# Mutating a minibinder against a pentapeptide repeat protein

The starting design is a 67-residue minibinder, and its target is a pentapeptide repeat-containing protein from Mamiellaceae. All structures and outcomes here are computed predictions, untested by experiment.

Target: MVAGALTLTSCGPAAAEAGQKPPPVIDMPGGCTLEALDLFKDTRAKFSLEVGTGALPEAVLDLGGCDYSGQDLSGKILSGVIATGANFSNATLVGAEMSRAKGQDAIFTGADMRSVNAYEVNFGGSDLTNVDFDNAILTNARFGKGKGGEWAKLGGANWEGALLSSSDAQRVCENPTVDDYGKAILGCK

Starting binder: SIDESVKDLKIMVVDYMHKNGPFEFFDSLQLPDEEFIEELKKWLEKQPESEEAKKIREKIEEIEKMQ

Predicted structure:
Amino acid sequence: MVAGALTLTSCGPAAAEAGQKPPPVIDMPGGCTLEALDLFKDTRAKFSLEVGTGALPEAVLDLGGCDYSGQDLSGKILSGVIATGANFSNATLVGAEMSRAKGQDAIFTGADMRSVNAYEVNFGGSDLTNVDFDNAILTNARFGKGKGGEWAKLGGANWEGALLSSSDAQRVCENPTVDDYGKAILGCK
Amino acid sequence: SIDESVKDLKIMVVDYMHKNGPFEFFDSLQLPDEEFIEELKKWLEKQPESEEAKKIREKIEEIEKMQ
Repeated sequence: MVAGALTLTSCGPAAAEAGQKPPPVIDMPGGCTLEALDLFKDTRAKFSLEVGTGALPEAVLDLGGCDYSGQDLSGKILSGVIATGANFSNATLVGAEMSRAKGQDAIFTGADMRSVNAYEVNFGGSDLTNVDFDNAILTNARFGKGKGGEWAKLGGANWEGALLSSSDAQRVCENPTVDDYGKAILGCK
Repeated sequence: SIDESVKDLKIMVVDYMHKNGPFEFFDSLQLPDEEFIEELKKWLEKQPESEEAKKIREKIEEIEKMQ
């Protein structure tokens, strides 16, 4: 905010690359409706999938406090959203695009996340108990600790067909909440 | 093994798409391996020259030699 003070622009580094301010973080306009999730979806999808092109979204959507439990979010564009604290328990997220979303401390208990694109999503501290990740893209996703230091909860999660590297899988294996079935699928030692 | 090499190829393609967009090849990851590789070759012909695209082509060649 103050970084752009005219005196500071004389010799200091310019604003962030592309000569632009970071996009604002906004709460869900119009509340937590499914229709509101479509706001800026084309730009959000493009930014999260094409980070090297310099495209910027108009805003970053903050879903904190939203309750989507039991709802059908299939195919929705959630790329780059802040989902910290949001509730997706028992939601259907089949085929959703959520690459690079911040899912720390979110609740996904029992969610159907088959075929989701969760590339580089941070699930630290989230509740992923009984989530179905069949055929999900989980490359570079994180399943570590959340903001309060709690591990993501992975008991009962289905990893069958999930796409992640051997090193990603071994990092998931470091999470103490992976159950025996998950350890077998992920190749945990 | 061939199965692990194809998995590595898919990971390389996922990384490529998320760095270079657009993400138009995503659904092809679900194809049977031979169809996936054939569609990937067609898609790569449309991609600009880059070190990343070259590495993907080299991985395809490596897999085809395992046949």

The binder lays its first helix across target loops. Its Lys7, Lys10 and Ile11 meet the target's Leu163 to Ser165, while its Val14, Asp15 and His18 gather around the target's Tyr119. The following loop adds contacts through Phe23 and Phe26.

Each step mutates the parent, the best binder so far.

## Step 1: Ile11Phe + Val14Ile + His18Tyr + Phe23Met

Ile11 packs against target Leu163 and Ser165, Val14 against Tyr119 and Ile137, and Phe23 against Leu49. His18 hydrogen-bonds to target Arg100 and Asn117. The variant is predicted to bind far less tightly than the parent, with no reliable pose. Three larger side chains may crowd the helix face.

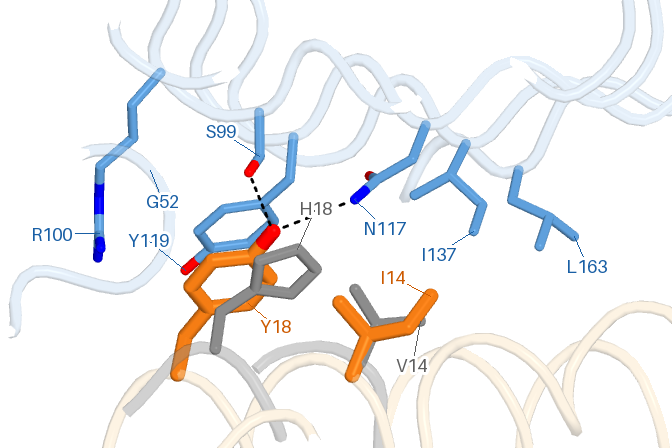
His18Tyr and Val14Ile near target Arg100, Asn117 and Tyr119, with old side chains gray, new ones orange and target residues blue. Here and below, any dashes link polar atoms that lie close in one sampled model; a bond that most other predictions lack is treated as absent in the text.

## Step 2: Ile11Gln + Pro22Ile

Ile11 rests on target Leu163 and Ser165, while Pro22, in the loop, has no lasting contact. The computation points to weaker binding and an uncertain placement. Polar glutamine may be a poor partner for leucine.

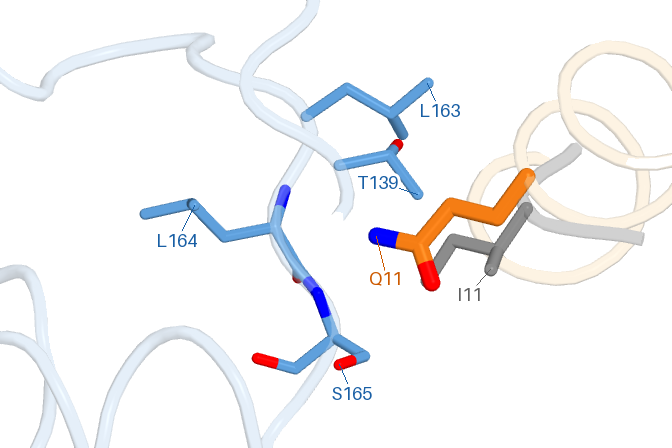
Ile11Gln beside target Leu163 and Ser165.

## Step 3: Glu4Arg + Lys10Glu

In the first helix, Glu4 has no steady partner and Lys10 lies against target Leu163. This variant is expected to bind less tightly and finds no dependable pose. Glutamate offers less hydrocarbon than lysine, which could thin the packing.

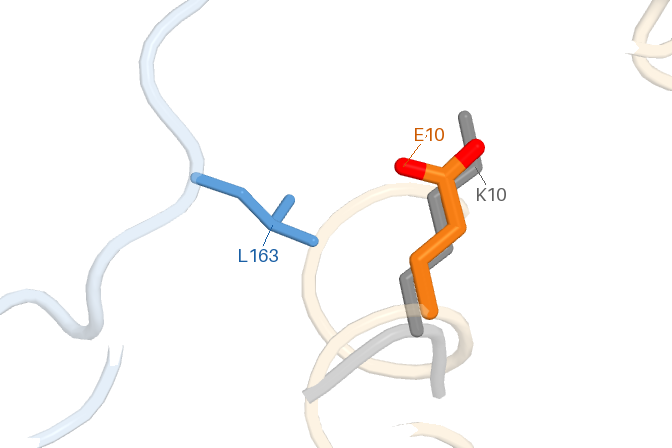
Lys10Glu beside target Leu163.

## Step 4: Lys7Glu + Ile11Asp

Lys7 hydrogen-bonds to the backbone of target Leu164, next to where Ile11 packs. The pair makes predicted binding much weaker and leaves the pose unresolved. Glutamate cannot donate lysine's hydrogen bond, and aspartate is costly to bury, so either could be responsible.

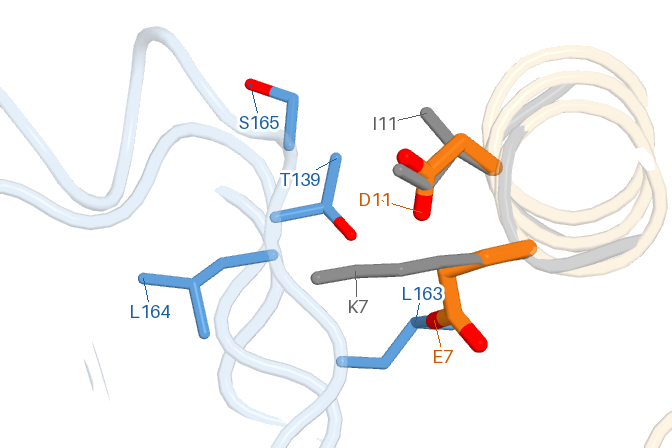
Ile11Asp and Lys7Glu, laid onto the parent's pose, near target Leu163, Leu164 and Ser165.

## Step 5: Lys10Asn + Phe23Leu

Lys10 touches target Leu163, and Phe23 reaches from the loop to target Leu49. Modelled association is disfavored relative to the parent, with no clear placement. Short, polar asparagine may cover Leu163 poorly, though its effect is not isolated.

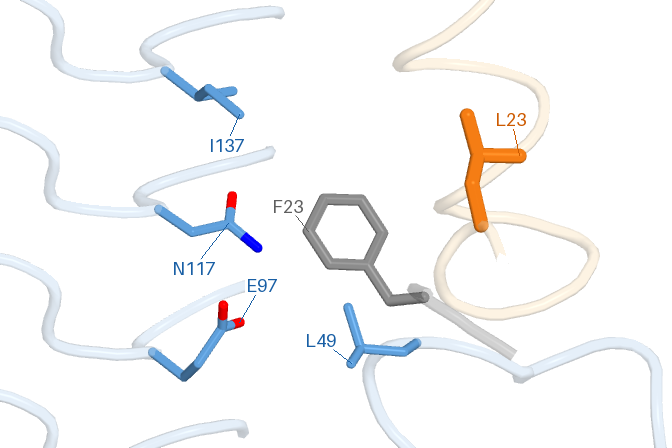
Phe23Leu, laid onto the parent's pose, near target Leu49, Asn117 and Ile137.

## Step 6: Lys7Met + Ile11Gln + Lys19Ile + Gln30Asn

Lys7 and Ile11 hold the target's Leu163 to Ser165 stretch. Lys19 has no steady contact, and Gln30 grazes target Ser115 and Asn135. The predicted complex is much weaker, and its pose is unreliable. Losing both a hydrogen-bond donor and a hydrophobic side chain plausibly loosens this end of the helix.

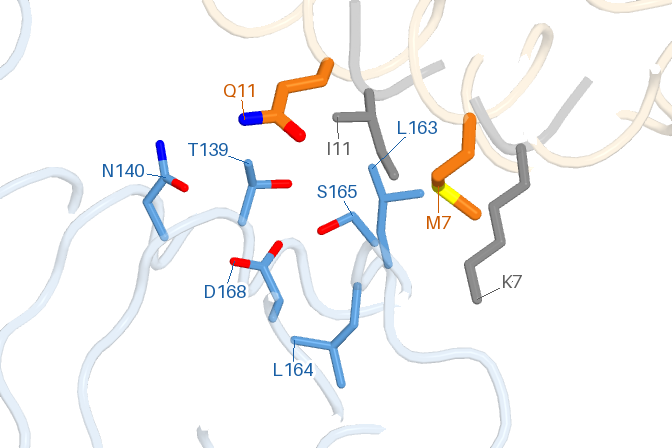
Ile11Gln and Lys7Met near target Leu163, Leu164 and Ser165.

## Step 7: Ser28Gln + Leu29Pro

Both positions lie in the loop, where Ser28 has no regular partner and Leu29 brushes target Ile137. The pair is predicted to strengthen binding, and the variant becomes the parent.

The pose shifts. Gln28 stays free and Pro29 skims target Asn135. The binder's Phe23 now packs on target Asn117 and Ile137, while its Phe26 leaves Asn117. Proline restricts the backbone and may favor a better-fitting loop shape.

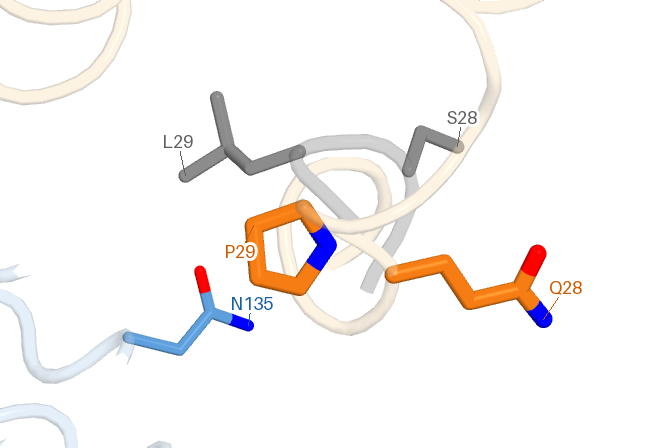
Ser28Gln and Leu29Pro near target Asn135, with the old binder laid onto the new pose.

## Step 8: Ile11Trp + Phe23Asn

Ile11 sits on target Leu163 and Ser165, and Phe23 on target Asn117 and Ile137. The variant is expected to bind far less tightly, and no trustworthy pose emerges. Tryptophan may be too bulky for isoleucine's place.

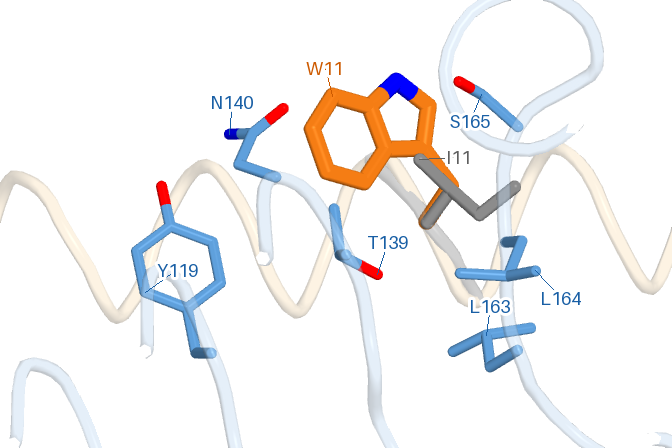
Ile11Trp, laid onto the parent's pose, near target Tyr119, Leu163 and Ser165.

## Step 9: Pro22Arg + Phe23Ser + Asp27Pro + Asp33Asn

Only Phe23 has steady contacts, with target Asn117 and Ile137. Pro22 and Asp27 lie in the loop, and Asp33 in the second helix. These mutations make predicted binding stronger and are carried forward.

The pose moves again. Arg22 and Ser23 lightly touch target Thr53, while Pro27 and Asn33 stay free. The binder's Pro29 now packs on target Ile137 and Leu163, and its Gln30 hydrogen-bonds to the backbone of target Ser115. These contacts may outweigh the lost aromatic ring.

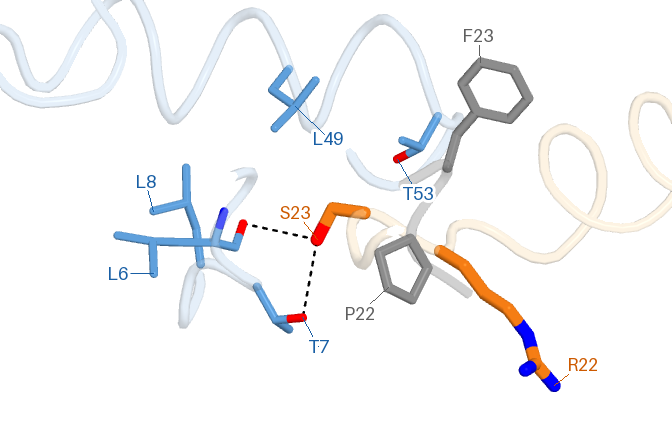
Phe23Ser and Pro22Arg near target Leu49 and Thr53, with the old binder laid onto the new pose.

## Step 10: Met17Ala + Phe25Leu

Met17, in the first helix, just reaches target Thr53, and Phe25, in the loop, has no steady contact. Association is computed to be favored, making this the new parent.

Neither new side chain holds the target. The binder's Phe26 gains packing on target Ile137, while its Gln30 loses the bond to Ser115. Smaller neighbors may let the loop settle differently.

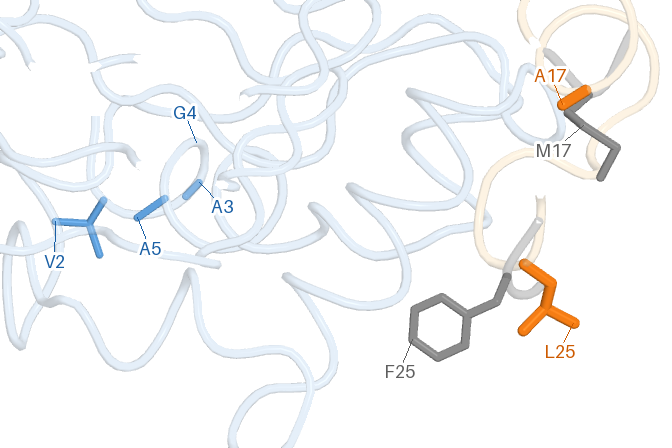
Phe25Leu and Met17Ala with target Val2 to Ala5.

## Step 11: Val14Phe + His18Ser

Val14 packs on target Tyr119 and Ile137. His18 also packs on Tyr119, and hydrogen-bonds to target Asn117 and, through backbone, Arg100. The modelled complex is far weaker, with no settled pose. Phenylalanine may overfill valine's space, and serine probably cannot reproduce histidine's contacts.

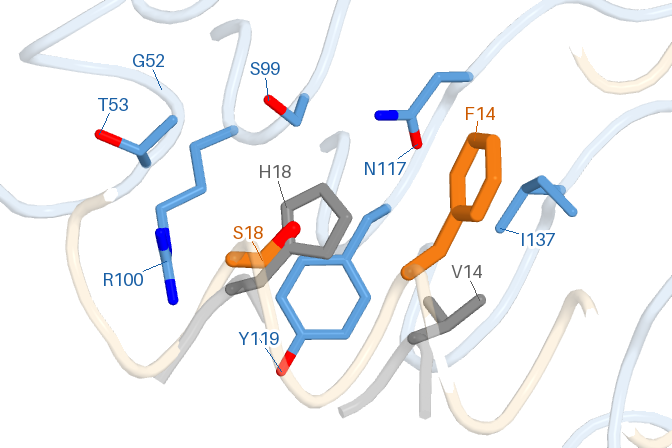
His18Ser and Val14Phe near target Arg100, Asn117, Tyr119 and Ile137.

## Step 12: Leu31Lys + Pro32Glu

Neither loop residue has a steady target contact. Predicted binding is about unchanged, so the parent stays. The new side chains also remain off the target, where water can presumably accommodate their charges.

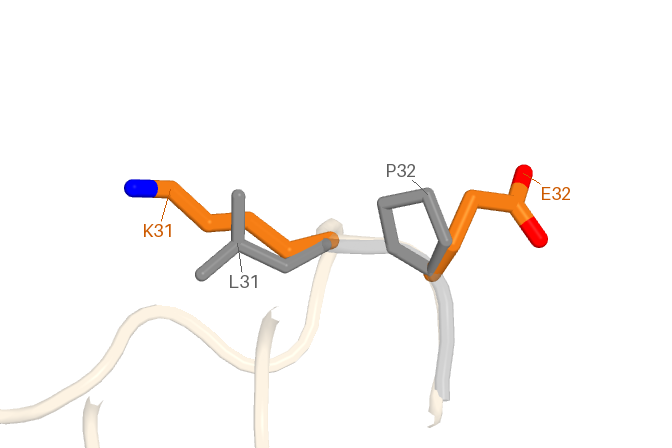
Leu31Lys and Pro32Glu, with no target residue close enough to draw.

## Step 13: Lys7Phe + Gly21Lys

Lys7 bonds to the backbone of target Leu164, and Gly21, in the loop, grazes target Thr53. This variant is expected to bind less tightly.

Phe7 and the binder's Val14 pick up packing on target Leu163, and Lys21 meets target Gly54. The extra packing may not repay the lost hydrogen bond or glycine's flexibility.

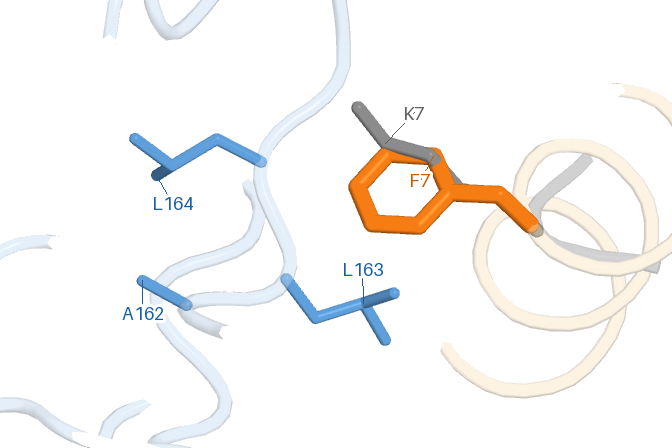
Lys7Phe near target Leu163 and Leu164.

## Step 14: Asp15Ser + Gly21Ala

Asp15 now hydrogen-bonds to target Tyr119 and Asn140, and Gly21 lies by target Thr53. The pair makes modelled binding weaker.

Ser15 only brushes target Tyr119 and Thr139, and Ala21 brushes Thr53 and Ala55. Serine seems too short to keep aspartate's bonds, although replacing glycine may also contribute.

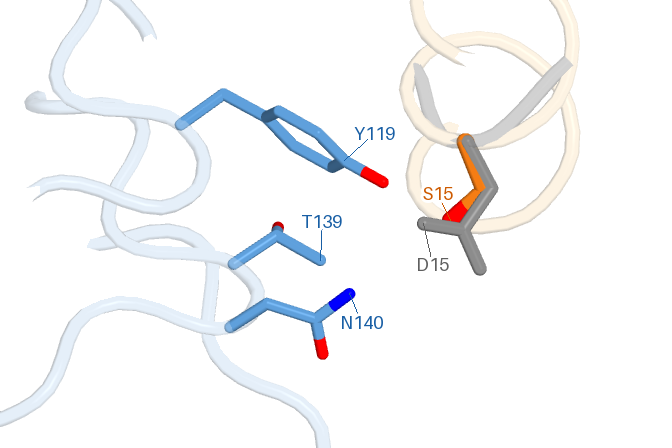
Asp15Ser near target Tyr119, Thr139 and Asn140.

## Step 15: Tyr16Leu + Leu31Lys

Neither Tyr16, in the first helix, nor Leu31, in the loop, steadily touches the target. Predicted association is favored over the parent, and both mutations are kept.

The new residues stay off the target too, so contacts do not explain the gain. Step 12 included Leu31Lys with little net effect, which hints at Tyr16Leu without isolating it.

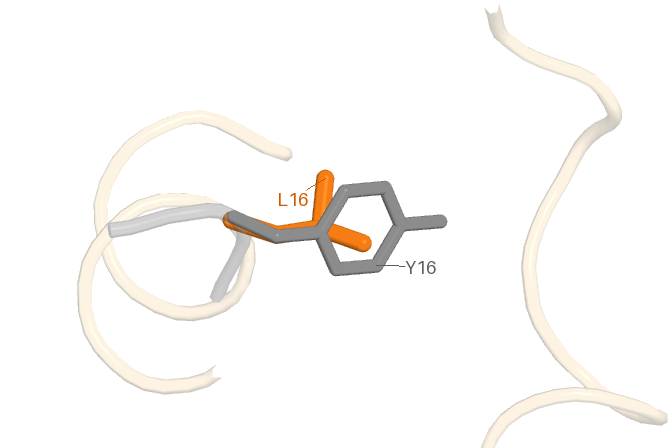
Tyr16Leu, with no target residue close enough to draw.

## Step 16: Ile11Leu + Val14Leu

Ile11 packs on target Leu163 and Ser165, and Val14 on target Tyr119 and Ile137. The complex is predicted to be far weaker.

Leu11 adds contact with target Leu164, but Leu14 loses Tyr119. The binder's Gln30 gains backbone bonds to target Ser115 and Val116 and packs on Ile137. However, binder Asp15 loses both hydrogen bonds, and His18 loses its bond to target Arg100. Even similar hydrophobic side chains can apparently unseat nearby polar contacts.

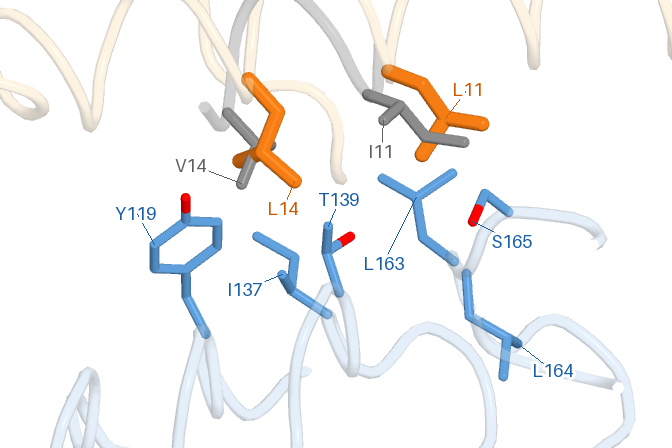
Ile11Leu and Val14Leu near target Tyr119, Ile137 and Leu163.

## Step 17: Lys10Ile + Asp15Tyr + His18Val + Lys19Gln

Lys10 rests on target Leu163. Asp15 bonds to target Tyr119 and Asn140, and His18 to Arg100 and Asn117. Lys19 skims target Thr53, Arg100 and Tyr119. Binding is computed to weaken greatly, with no credible pose. Disrupting the hydrogen bonds around Tyr119 is a likely cause.

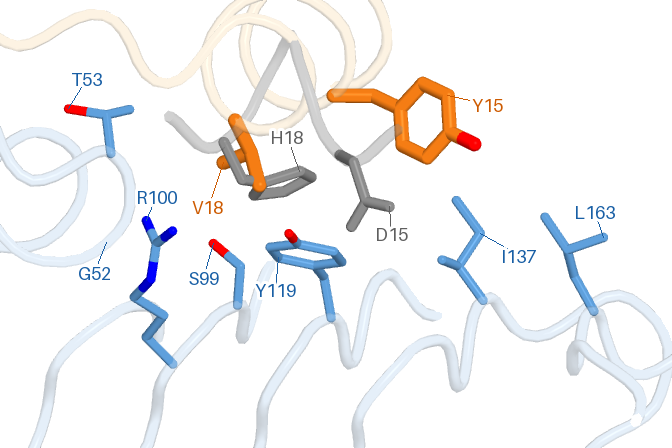
His18Val and Asp15Tyr near target Arg100, Tyr119 and Ile137.

## The final design

The best design comes from step 15 and also carries the mutations of steps 7, 9 and 10. It is predicted to bind far better than the start, with a confidently modelled interface.

Final binder: SIDESVKDLKIMVVDLAHKNGRSELFPQPQKPNEEFIEELKKWLEKQPESEEAKKIREKIEEIEKMQ

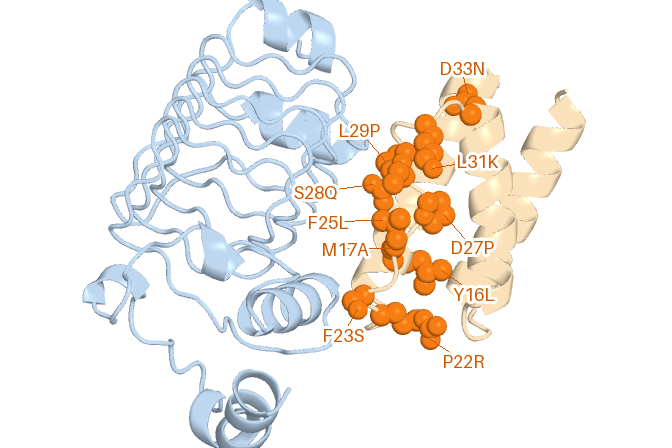
The final complex, with the target pale blue, the binder pale orange and side chains that differ from the start as orange spheres.

## What this target wants

The predictions favor keeping the binder's original helix face. Lys7 donates a hydrogen bond to the target's Leu164 backbone, and the long chain of Lys10 covers target Leu163. Compact, branched Ile11 and Val14 fit against target Leu163 and Ser165, and Tyr119 and Ile137, respectively. Asp15 supplies a carboxylate for target Tyr119 and Asn140, while His18 combines ring packing on Tyr119 with bonds to Asn117 and Arg100.

In the binder's loop, the predictions favor aromatic Phe26 on target Ile137, rigid Pro29 on Ile137 and Leu163, and polar Gln30 beside Ser115, bonding to the Asn135 backbone. The gains came from changes in and around this loop and away from the interface.

They disfavor bulkier, polar or differently branched residues at binder position 11, larger ones at 14, and replacing Lys7, Lys10, Asp15, His18 or Gly21. Because mutations always came in groups, each single-position preference remains an inference.